The binder covers a mostly helical face of its target, a DUF664 domain-containing protein from Bacillaceae, along with the edge of a neighboring strand. All the structures and outcomes here are computed, and none comes from an experiment.

Target sequence: MVPEGTIMDNLETQREDLLKRLRNLTEEQASFRYGPEKWSIKEVIGHLADTERYMAYRIFCIARGEKTNLPGHNEEDFVKEAMFDTYSLHTLLEDYTLVRNATLQLLKNLRNDVWTNWGNANGFSVTVRALAFIVAGHELHHLKILTERYFQDEDFPA

Starting minibinder, 67 residues: EVLSVDEAIEEIEDILDDNDNPSLSIDVVEKPNGSFVVFVRAGDEEIELYVDDDPAELFSRLFGPIH

Structure prediction before any mutation:
Amino acid sequence: MVPEGTIMDNLETQREDLLKRLRNLTEEQASFRYGPEKWSIKEVIGHLADTERYMAYRIFCIARGEKTNLPGHNEEDFVKEAMFDTYSLHTLLEDYTLVRNATLQLLKNLRNDVWTNWGNANGFSVTVRALAFIVAGHELHHLKILTERYFQDEDFPA
Amino acid sequence: EVLSVDEAIEEIEDILDDNDNPSLSIDVVEKPNGSFVVFVRAGDEEIELYVDDDPAELFSRLFGPIH
Repeated sequence: MVPEGTIMDNLETQREDLLKRLRNLTEEQASFRYGPEKWSIKEVIGHLADTERYMAYRIFCIARGEKTNLPGHNEEDFVKEAMFDTYSLHTLLEDYTLVRNATLQLLKNLRNDVWTNWGNANGFSVTVRALAFIVAGHELHHLKILTERYFQDEDFPA
Repeated sequence: EVLSVDEAIEEIEDILDDNDNPSLSIDVVEKPNGSFVVFVRAGDEEIELYVDDDPAELFSRLFGPIH
């Protein structure tokens, strides 16, 4: 039971859509937060890349037969430590793109039979194919939030 | 039956609430018609959720901390 090309197509299409939506933002727009304690758009982009690195590590390990529990991470602590606001938007989008391209190559190289491998991550049992969909889903969720809460906010810089 | 994302989340949350120490396991299968089946097992309970939309939103709402 091998995932169809749908997940690969989704990940490629989502990369292009994200870049189209974000590449022309000004630095002021990319630094916008819709409320106190909320991430800037730059921090959201950095979080996406951070999380995908973590998910790709899980995919790789589980595809190789790893059965021990793989670690989780605290995304709030990672975003705080990374200081994504000190990077240009261009740098953050380049990092995001390189991370996505590495994930796509990893998935492309997997034998069909390992996509159904079960592994353990942060206390969850999960398949390789489910993790691939989780990468896509996590990104789509944040894109919806950017649209609904940042771009549509009355205070979002023009 | 096909569930909305909200309905699927309620089903999964009910299973998690009913189990004191759930061991959670998750798989996703894409059907030929483009819909998805999400398999969730919590303790001794397992459900099959037919989700009409991309499971992305479901996973983000349930597995945000899966980081």

The binder's first strand pairs with the target backbone at Ser125 and Thr127, while its second helix lies along the target helix running from Arg129 to Lys144. Each design mutates the baseline, the best binder so far, and is compared with it.

Does Glu30→Asp raise, lower or preserve predicted binding? Glu30, on the binder's first strand, hydrogen-bonds to target Thr6.

Result: It roughly preserves it, and the baseline stays. The shorter aspartate gives up the bond and only grazes target Pro3, suggesting that this bond contributes little.

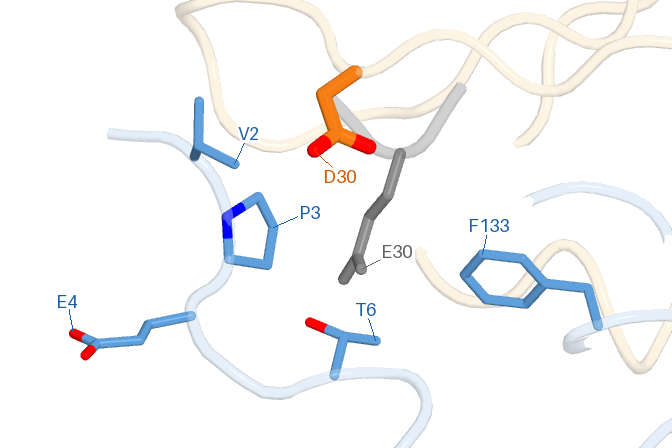
Glu30→Asp near target Pro3 and Thr6, with the old side chain gray, the new one orange and target residues blue. These views use one predicted model apiece and draw its polar contacts as dashes; the text goes by what most predictions agree on, which may be fewer bonds.

Is the target predicted to be held more firmly with Asn21→Asp + Ile26→Val + Asp27→Glu + His67→Pro? Loop residue Asn21 has no steady contact, and Ile26 pairs with the target strand. Asp27 touches target Trp118, hydrogen-bonds to Thr127 and forms a salt bridge with Arg129. Terminal His67 hydrogen-bonds to target His47 and His138.

Result: No, far less firmly. The binder cannot be placed with confidence, and no single mutation can be blamed.

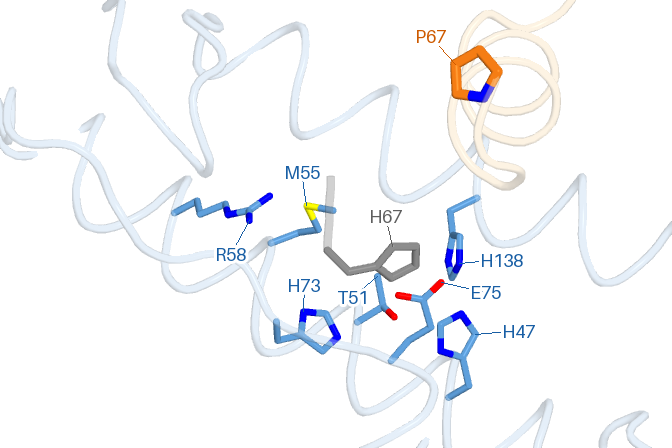
His67→Pro near target His47, Glu75 and His138, with the variant laid onto the earlier pose.

Would you agree that Asp54→Ser makes a better predicted binder? Asp54, in the loop just before the second helix, hydrogen-bonds to target Asn10.

Result: Agree, it is predicted to bind far better and becomes the baseline. Serine keeps the same bond, so the contacts do not explain the gain. A small, neutral group may be easier to bury here than a charged one.

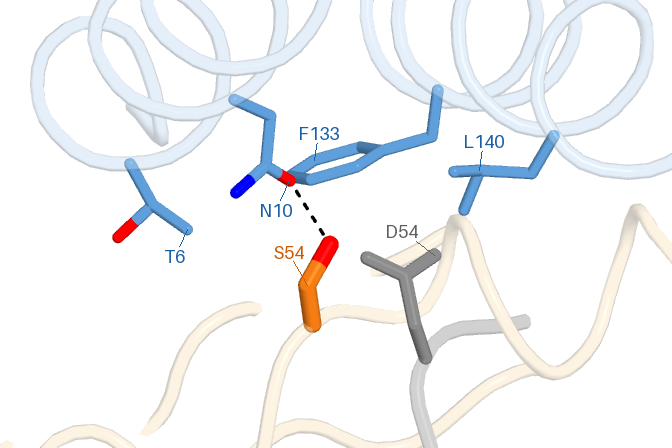
Asp54→Ser beside target Thr6, Asn10 and Phe133.

Should Ala56→Gly go into affinity maturation? Ala56, early in the second helix, rests against target Ala136.

Result: No, it is predicted to undermine binding severely. Glycine only brushes the target helix, and the binder shifts. Its tail finds new contacts, but Ser54 loses target Asn10 and Phe59 loses target Phe133. Alanine's methyl group probably both fills a small space and steadies the helix.

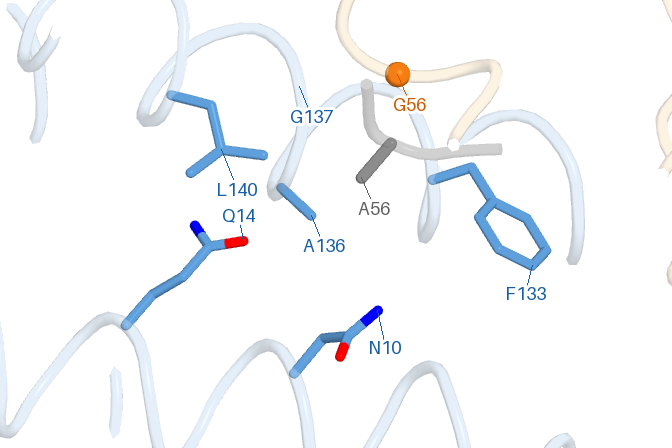
Ala56→Gly facing target Phe133, Ala136 and Gly137.

Is Phe63→Trp affinity-enhancing, affinity-reducing or neutral in the prediction? Phe63, in the loop after the second helix, has no steady target contact.

Result: Neutral, so the baseline stays. The larger ring reaches target Met55, Ile134, His138 and His141, while the binder's His67 loses target His47. Gain and loss may cancel.

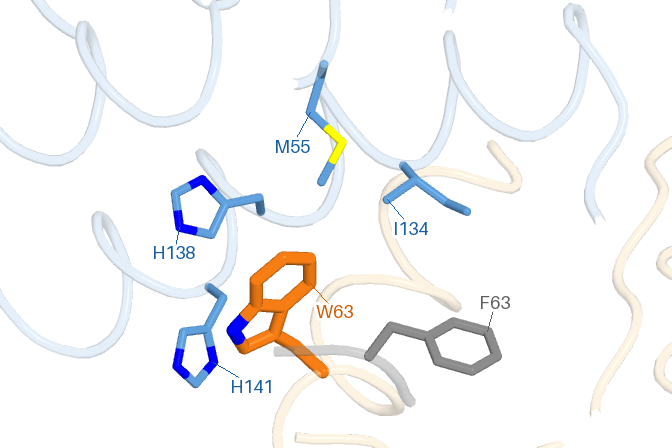
Phe63→Trp among target Met55, Ile134, His138 and His141.

What does Ser60→Ala do to the modelled interaction? Ser60, on the second helix, lies against target Gly137, Leu140 and His141, with hydrogen bonds to His141 and Lys144.

Result: Nothing notable, and the baseline stays. Alanine covers the same residues without those bonds, so the hydroxyl seems dispensable. Elsewhere, Glu57 gains target Leu140 and His67 loses target His47.

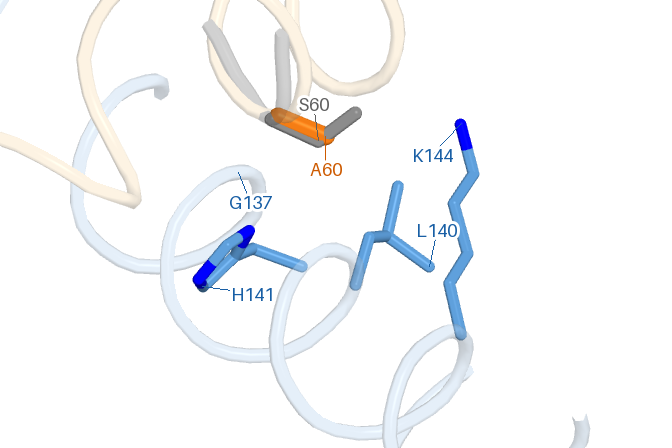
Ser60→Ala against target Gly137, Leu140, His141 and Lys144.

Does Ser25→Ala + Ser35→Thr + Ser60→Ala + Phe63→Trp raise, lower or preserve predicted binding? Ser25, on the first strand, touches target Trp118 and Ser125, and Ser60 meets the target helix. Ser35, on the second strand, and Phe63 have no steady contacts.

Result: It raises it, and all four mutations enter the baseline. Ala25 keeps target Trp118, Ala60 stays against the helix, Trp63 meets target Ile134, His138 and His141, and Thr35 remains uninvolved. The binder's Val29 and Phe39 also gain contacts, with target Arg129 and Trp118 respectively. Ala60 and Trp63 were each neutral alone, so the benefit may come from the other mutations or from the combination.

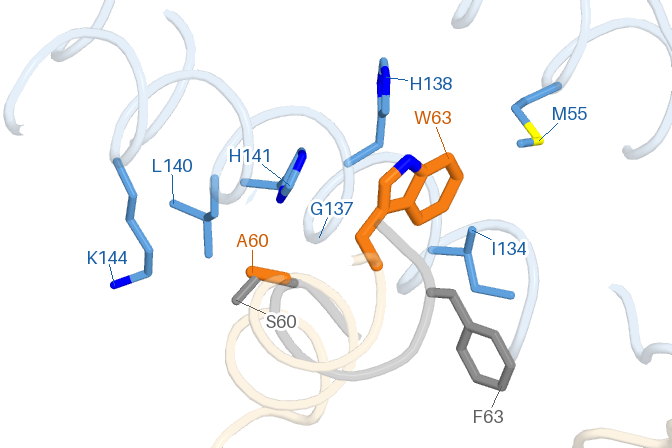
Ser60→Ala + Phe63→Trp along target Ile134, Gly137, His138 and His141.

Would Asp27→His + Glu30→Ile + Pro55→Val + Phe59→Tyr give a firmer predicted hold? Asp27 bonds to target Thr127 and Arg129, and Glu30 to target Thr6. On the second helix, Pro55 and Phe59 press against target Phe133, with Phe59 also reaching Ile134.

Result: No, a far weaker one, with no reliable placement of the binder. Losing the salt bridge or adding a hydroxyl to a hydrophobic contact could hurt, but these effects cannot be separated.

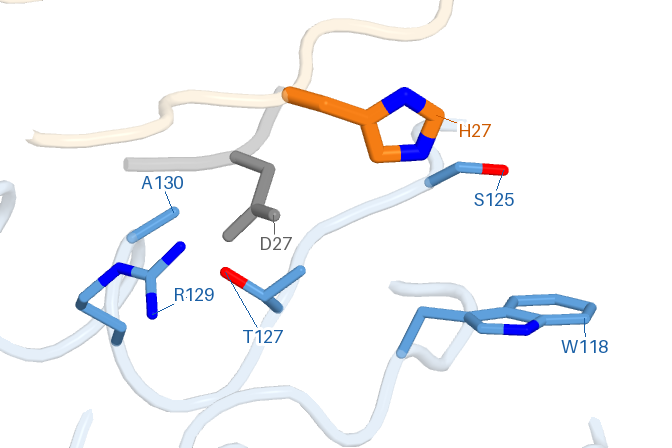
Asp27→His near target Trp118, Thr127 and Arg129.

Suppose someone claims that Ala56→Tyr improves predicted binding: do you agree? The alanine's contact is target Ala136.

Result: Disagree, it is predicted to bind far worse. Tyrosine touches target Ile7, Asn10, Phe133 and Ala136, but the binder's Glu30, Phe36 and Phe39 all lose contacts. The bulky ring probably pries the surfaces apart. Taken with glycine, this suggests a space that is about alanine-sized.

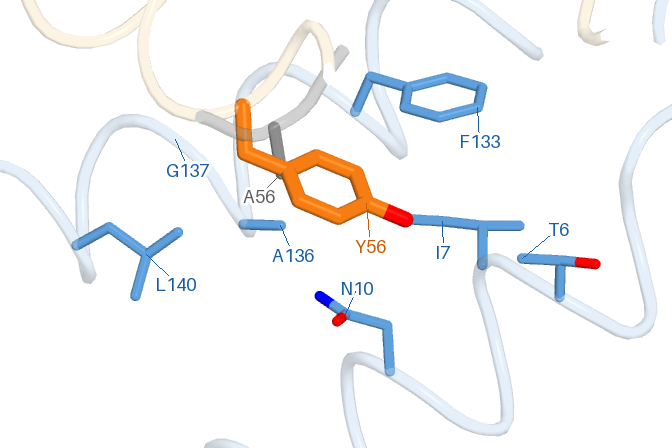
Ala56→Tyr among target Ile7, Asn10, Phe133 and Ala136.

Does Val29→Ile belong in an affinity-maturation round? Val29, on the first strand, leans against target Arg129.

Result: No, it is predicted to weaken binding. Although larger, isoleucine makes only glancing contact with the arginine, perhaps because its branched shape fits less well.

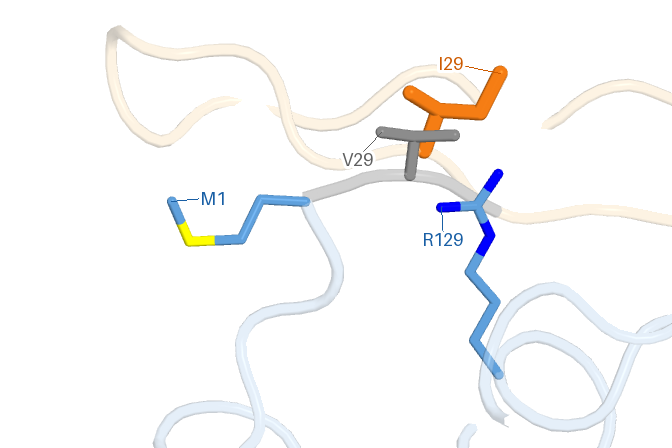
Val29→Ile near target Met1 and Arg129.

How would you classify the predicted effect of Phe39→Tyr on affinity? Phe39, on the second strand, meets target Trp118.

Result: Neutral, and it is not carried forward. Tyrosine keeps the aromatic contact, and its hydroxyl appears to be simply tolerated.

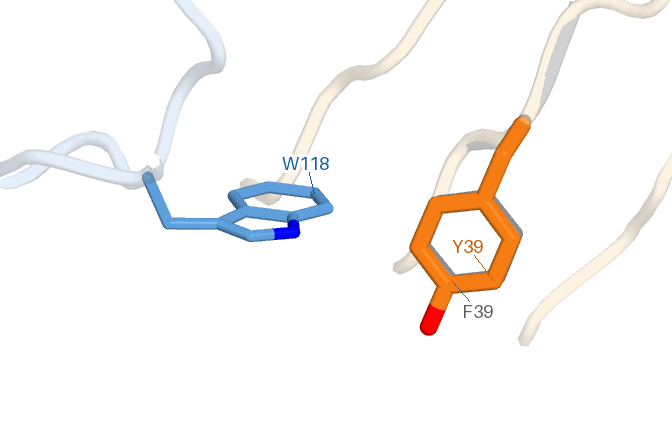
Phe39→Tyr beside target Trp118.

What happens to the modelled interaction with Val28→Leu + Phe39→Met + Trp63→Gln + Pro65→Asp? Val28, on the first strand, touches target Ala130 and Phe133, and its backbone bonds to Arg129. Phe39 meets target Trp118, Trp63 covers target Ile134, His138 and His141, and Pro65 in the tail has no steady contact.

Result: It loosens greatly. Leu28 trades target Ala130 for Pro3, Met39 loses Trp118, Gln63 scarcely reaches Ile134, and Asp65 finds no partner. The binder's Val29 and Glu30 lose contacts too. Removing two aromatic rings is a plausible cause, though no mutation is isolated.

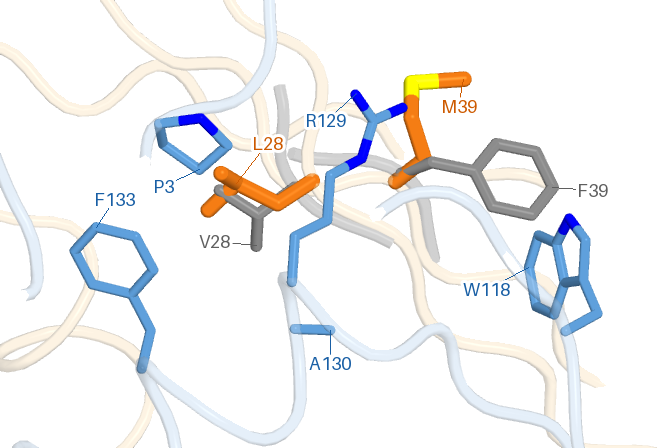
Val28→Leu + Phe39→Met near target Pro3, Trp118, Ala130 and Phe133.

Will Val29→Arg raise, lower or preserve predicted binding? The valine sits against target Arg129.

Result: It roughly preserves it, so valine stays. The new arginine keeps the contact despite bringing two positive charges close. Its flexible, unbranched stem may adapt where isoleucine cannot, but the contacts leave this unsettled.

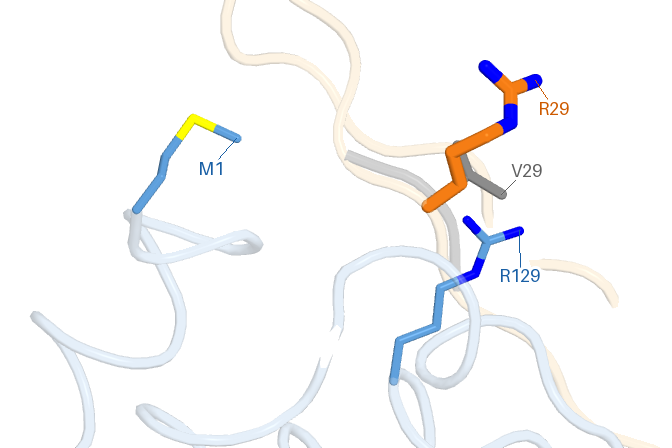
Val29→Arg near target Met1 and Arg129.

Do you expect Phe59→Ile to hold the target more firmly? Phe59 lies against target Phe133 and Ile134.

Result: No, the predicted hold is less firm. Isoleucine keeps both neighbors and adds target Gly137, while the binder's Ala25 gains target Ser125. Touching more residues is evidently not enough, and a flat aromatic ring probably fits this patch better.

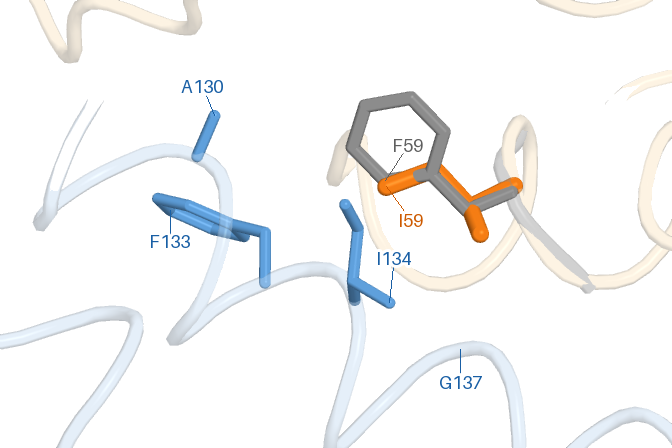
Phe59→Ile against target Phe133, Ile134 and Gly137.

Is it fair to claim that His67→Phe makes a better predicted binder? In this baseline, the terminal histidine touches and hydrogen-bonds to target Glu75.

Result: Yes, it is predicted to bind better and becomes the baseline. Phenylalanine settles against target Phe124 and Ile134 instead. Covering these hydrophobic side chains is probably worth more than a polar bond at a mobile chain end.

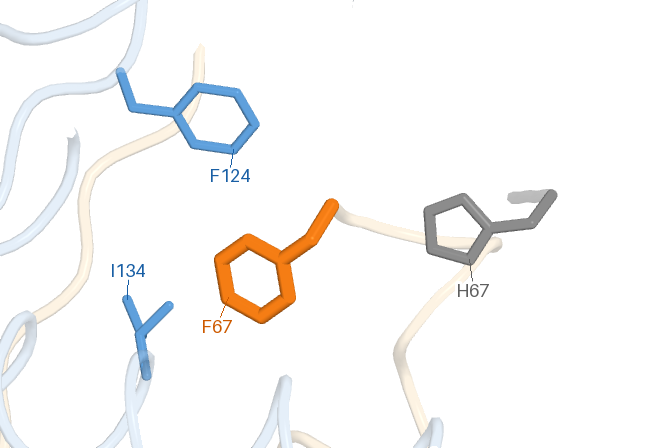
His67→Phe near target Phe124 and Ile134, with the old binder laid onto the new pose.

Should Ile26→Met + Glu30→Phe + Pro55→Ala + Phe67→Leu be taken into affinity maturation? Ile26 pairs with the target strand and, like Phe67, touches target Phe124. Glu30 bonds to target Thr6, and Pro55 meets target Phe133.

Result: No, predicted binding falls sharply, and no dependable arrangement of the complex emerges. Several interface sites change together, so the cause is unresolved.

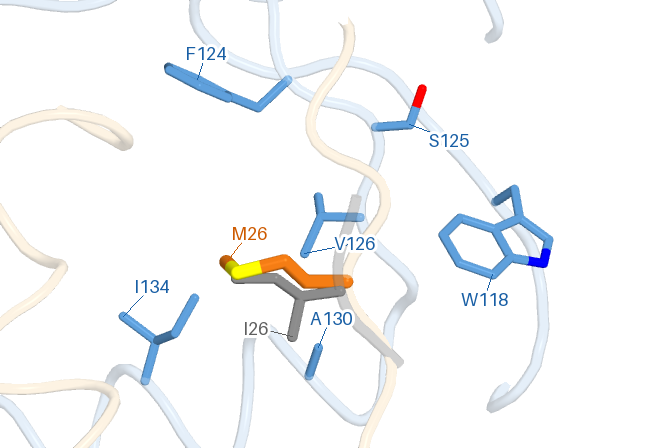
Ile26→Met near target Phe124, Ser125 and Val126.

Would you class Phe59→Asp as enhancing, reducing or neutral for predicted affinity? The phenylalanine covers target Phe133 and Ile134.

Result: Strongly affinity-reducing. Aspartate makes no steady contact, and the binder shifts. Phe67 gains target Met55, but Phe36, Phe39 and Ser54 lose their target partners. A short, charged side chain is likely a much poorer match for this hydrophobic patch than even isoleucine.

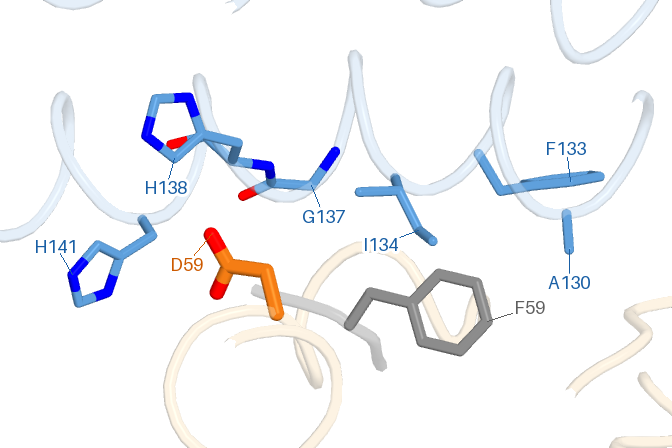
Phe59→Asp facing target Phe133 and Ile134.

What does Asp27→Leu + Val28→Leu + Glu57→Leu + Ile66→Val do to the predicted interaction? Asp27 and Glu57, the latter on the second helix, form salt bridges with target Arg129 and Lys144 respectively. Val28 touches target Ala130 and Phe133, and Ile66 in the tail touches target Phe124.

Result: It loosens it greatly, leaving the binder's position uncertain. Removing both salt-bridging acids is a reasonable suspect, but the other mutations may contribute.

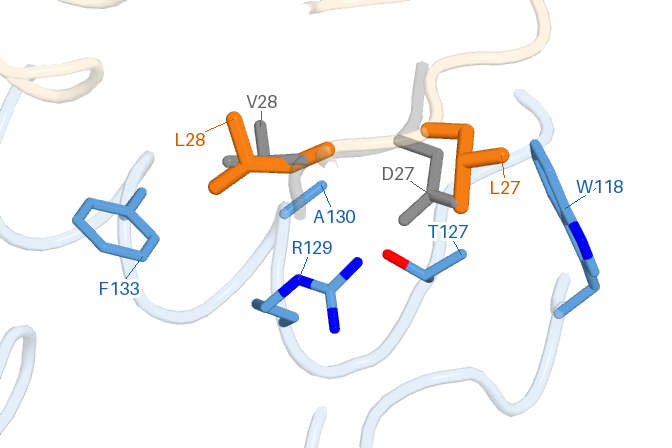
Val28→Leu + Asp27→Leu near target Thr127, Arg129, Ala130 and Phe133.

The best design overall carries Ser25→Ala + Ser35→Thr + Asp54→Ser + Ser60→Ala + Phe63→Trp + His67→Phe. Its interface is modelled with confidence, and it is predicted to bind far better than the starting binder.

Final sequence: EVLSVDEAIEEIEDILDDNDNPSLAIDVVEKPNGTFVVFVRAGDEEIELYVDDSPAELFARLWGPIF

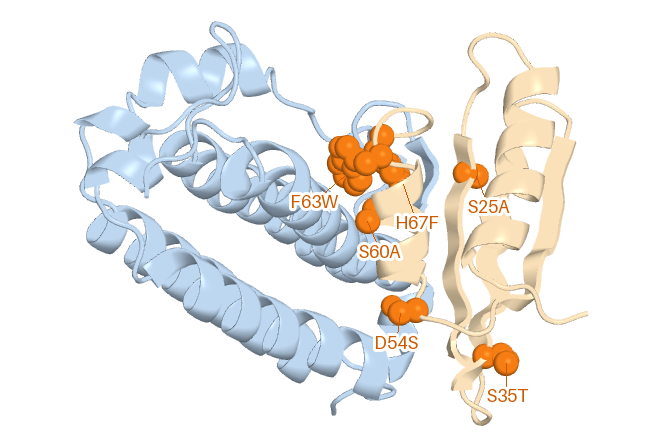
The whole final complex, with the target pale blue, the binder pale orange and side chains that differ from the start as orange spheres.

The predictions favor a binder that pairs residues 24 to 28 with the target's strand edge and covers target Phe124, Phe133 and Ile134 with hydrophobic side chains. On the binder, single mutations support phenylalanine at 59 and 67, a small neutral hydrogen-bonding residue at 54, and alanine at 56. Alanine or serine serves at 60, and phenylalanine or tyrosine at 39. Trp63 adds contacts but no predicted gain alone.

The predictions argue against glycine or a bulky ring at 56, isoleucine or especially aspartate at 59, and isoleucine at 29. Keeping Ile26, Val28, Pro55 and the acids at 27 and 57, which face target Arg129 and Lys144, also looks prudent, although these were changed only in groups and their individual importance remains uncertain.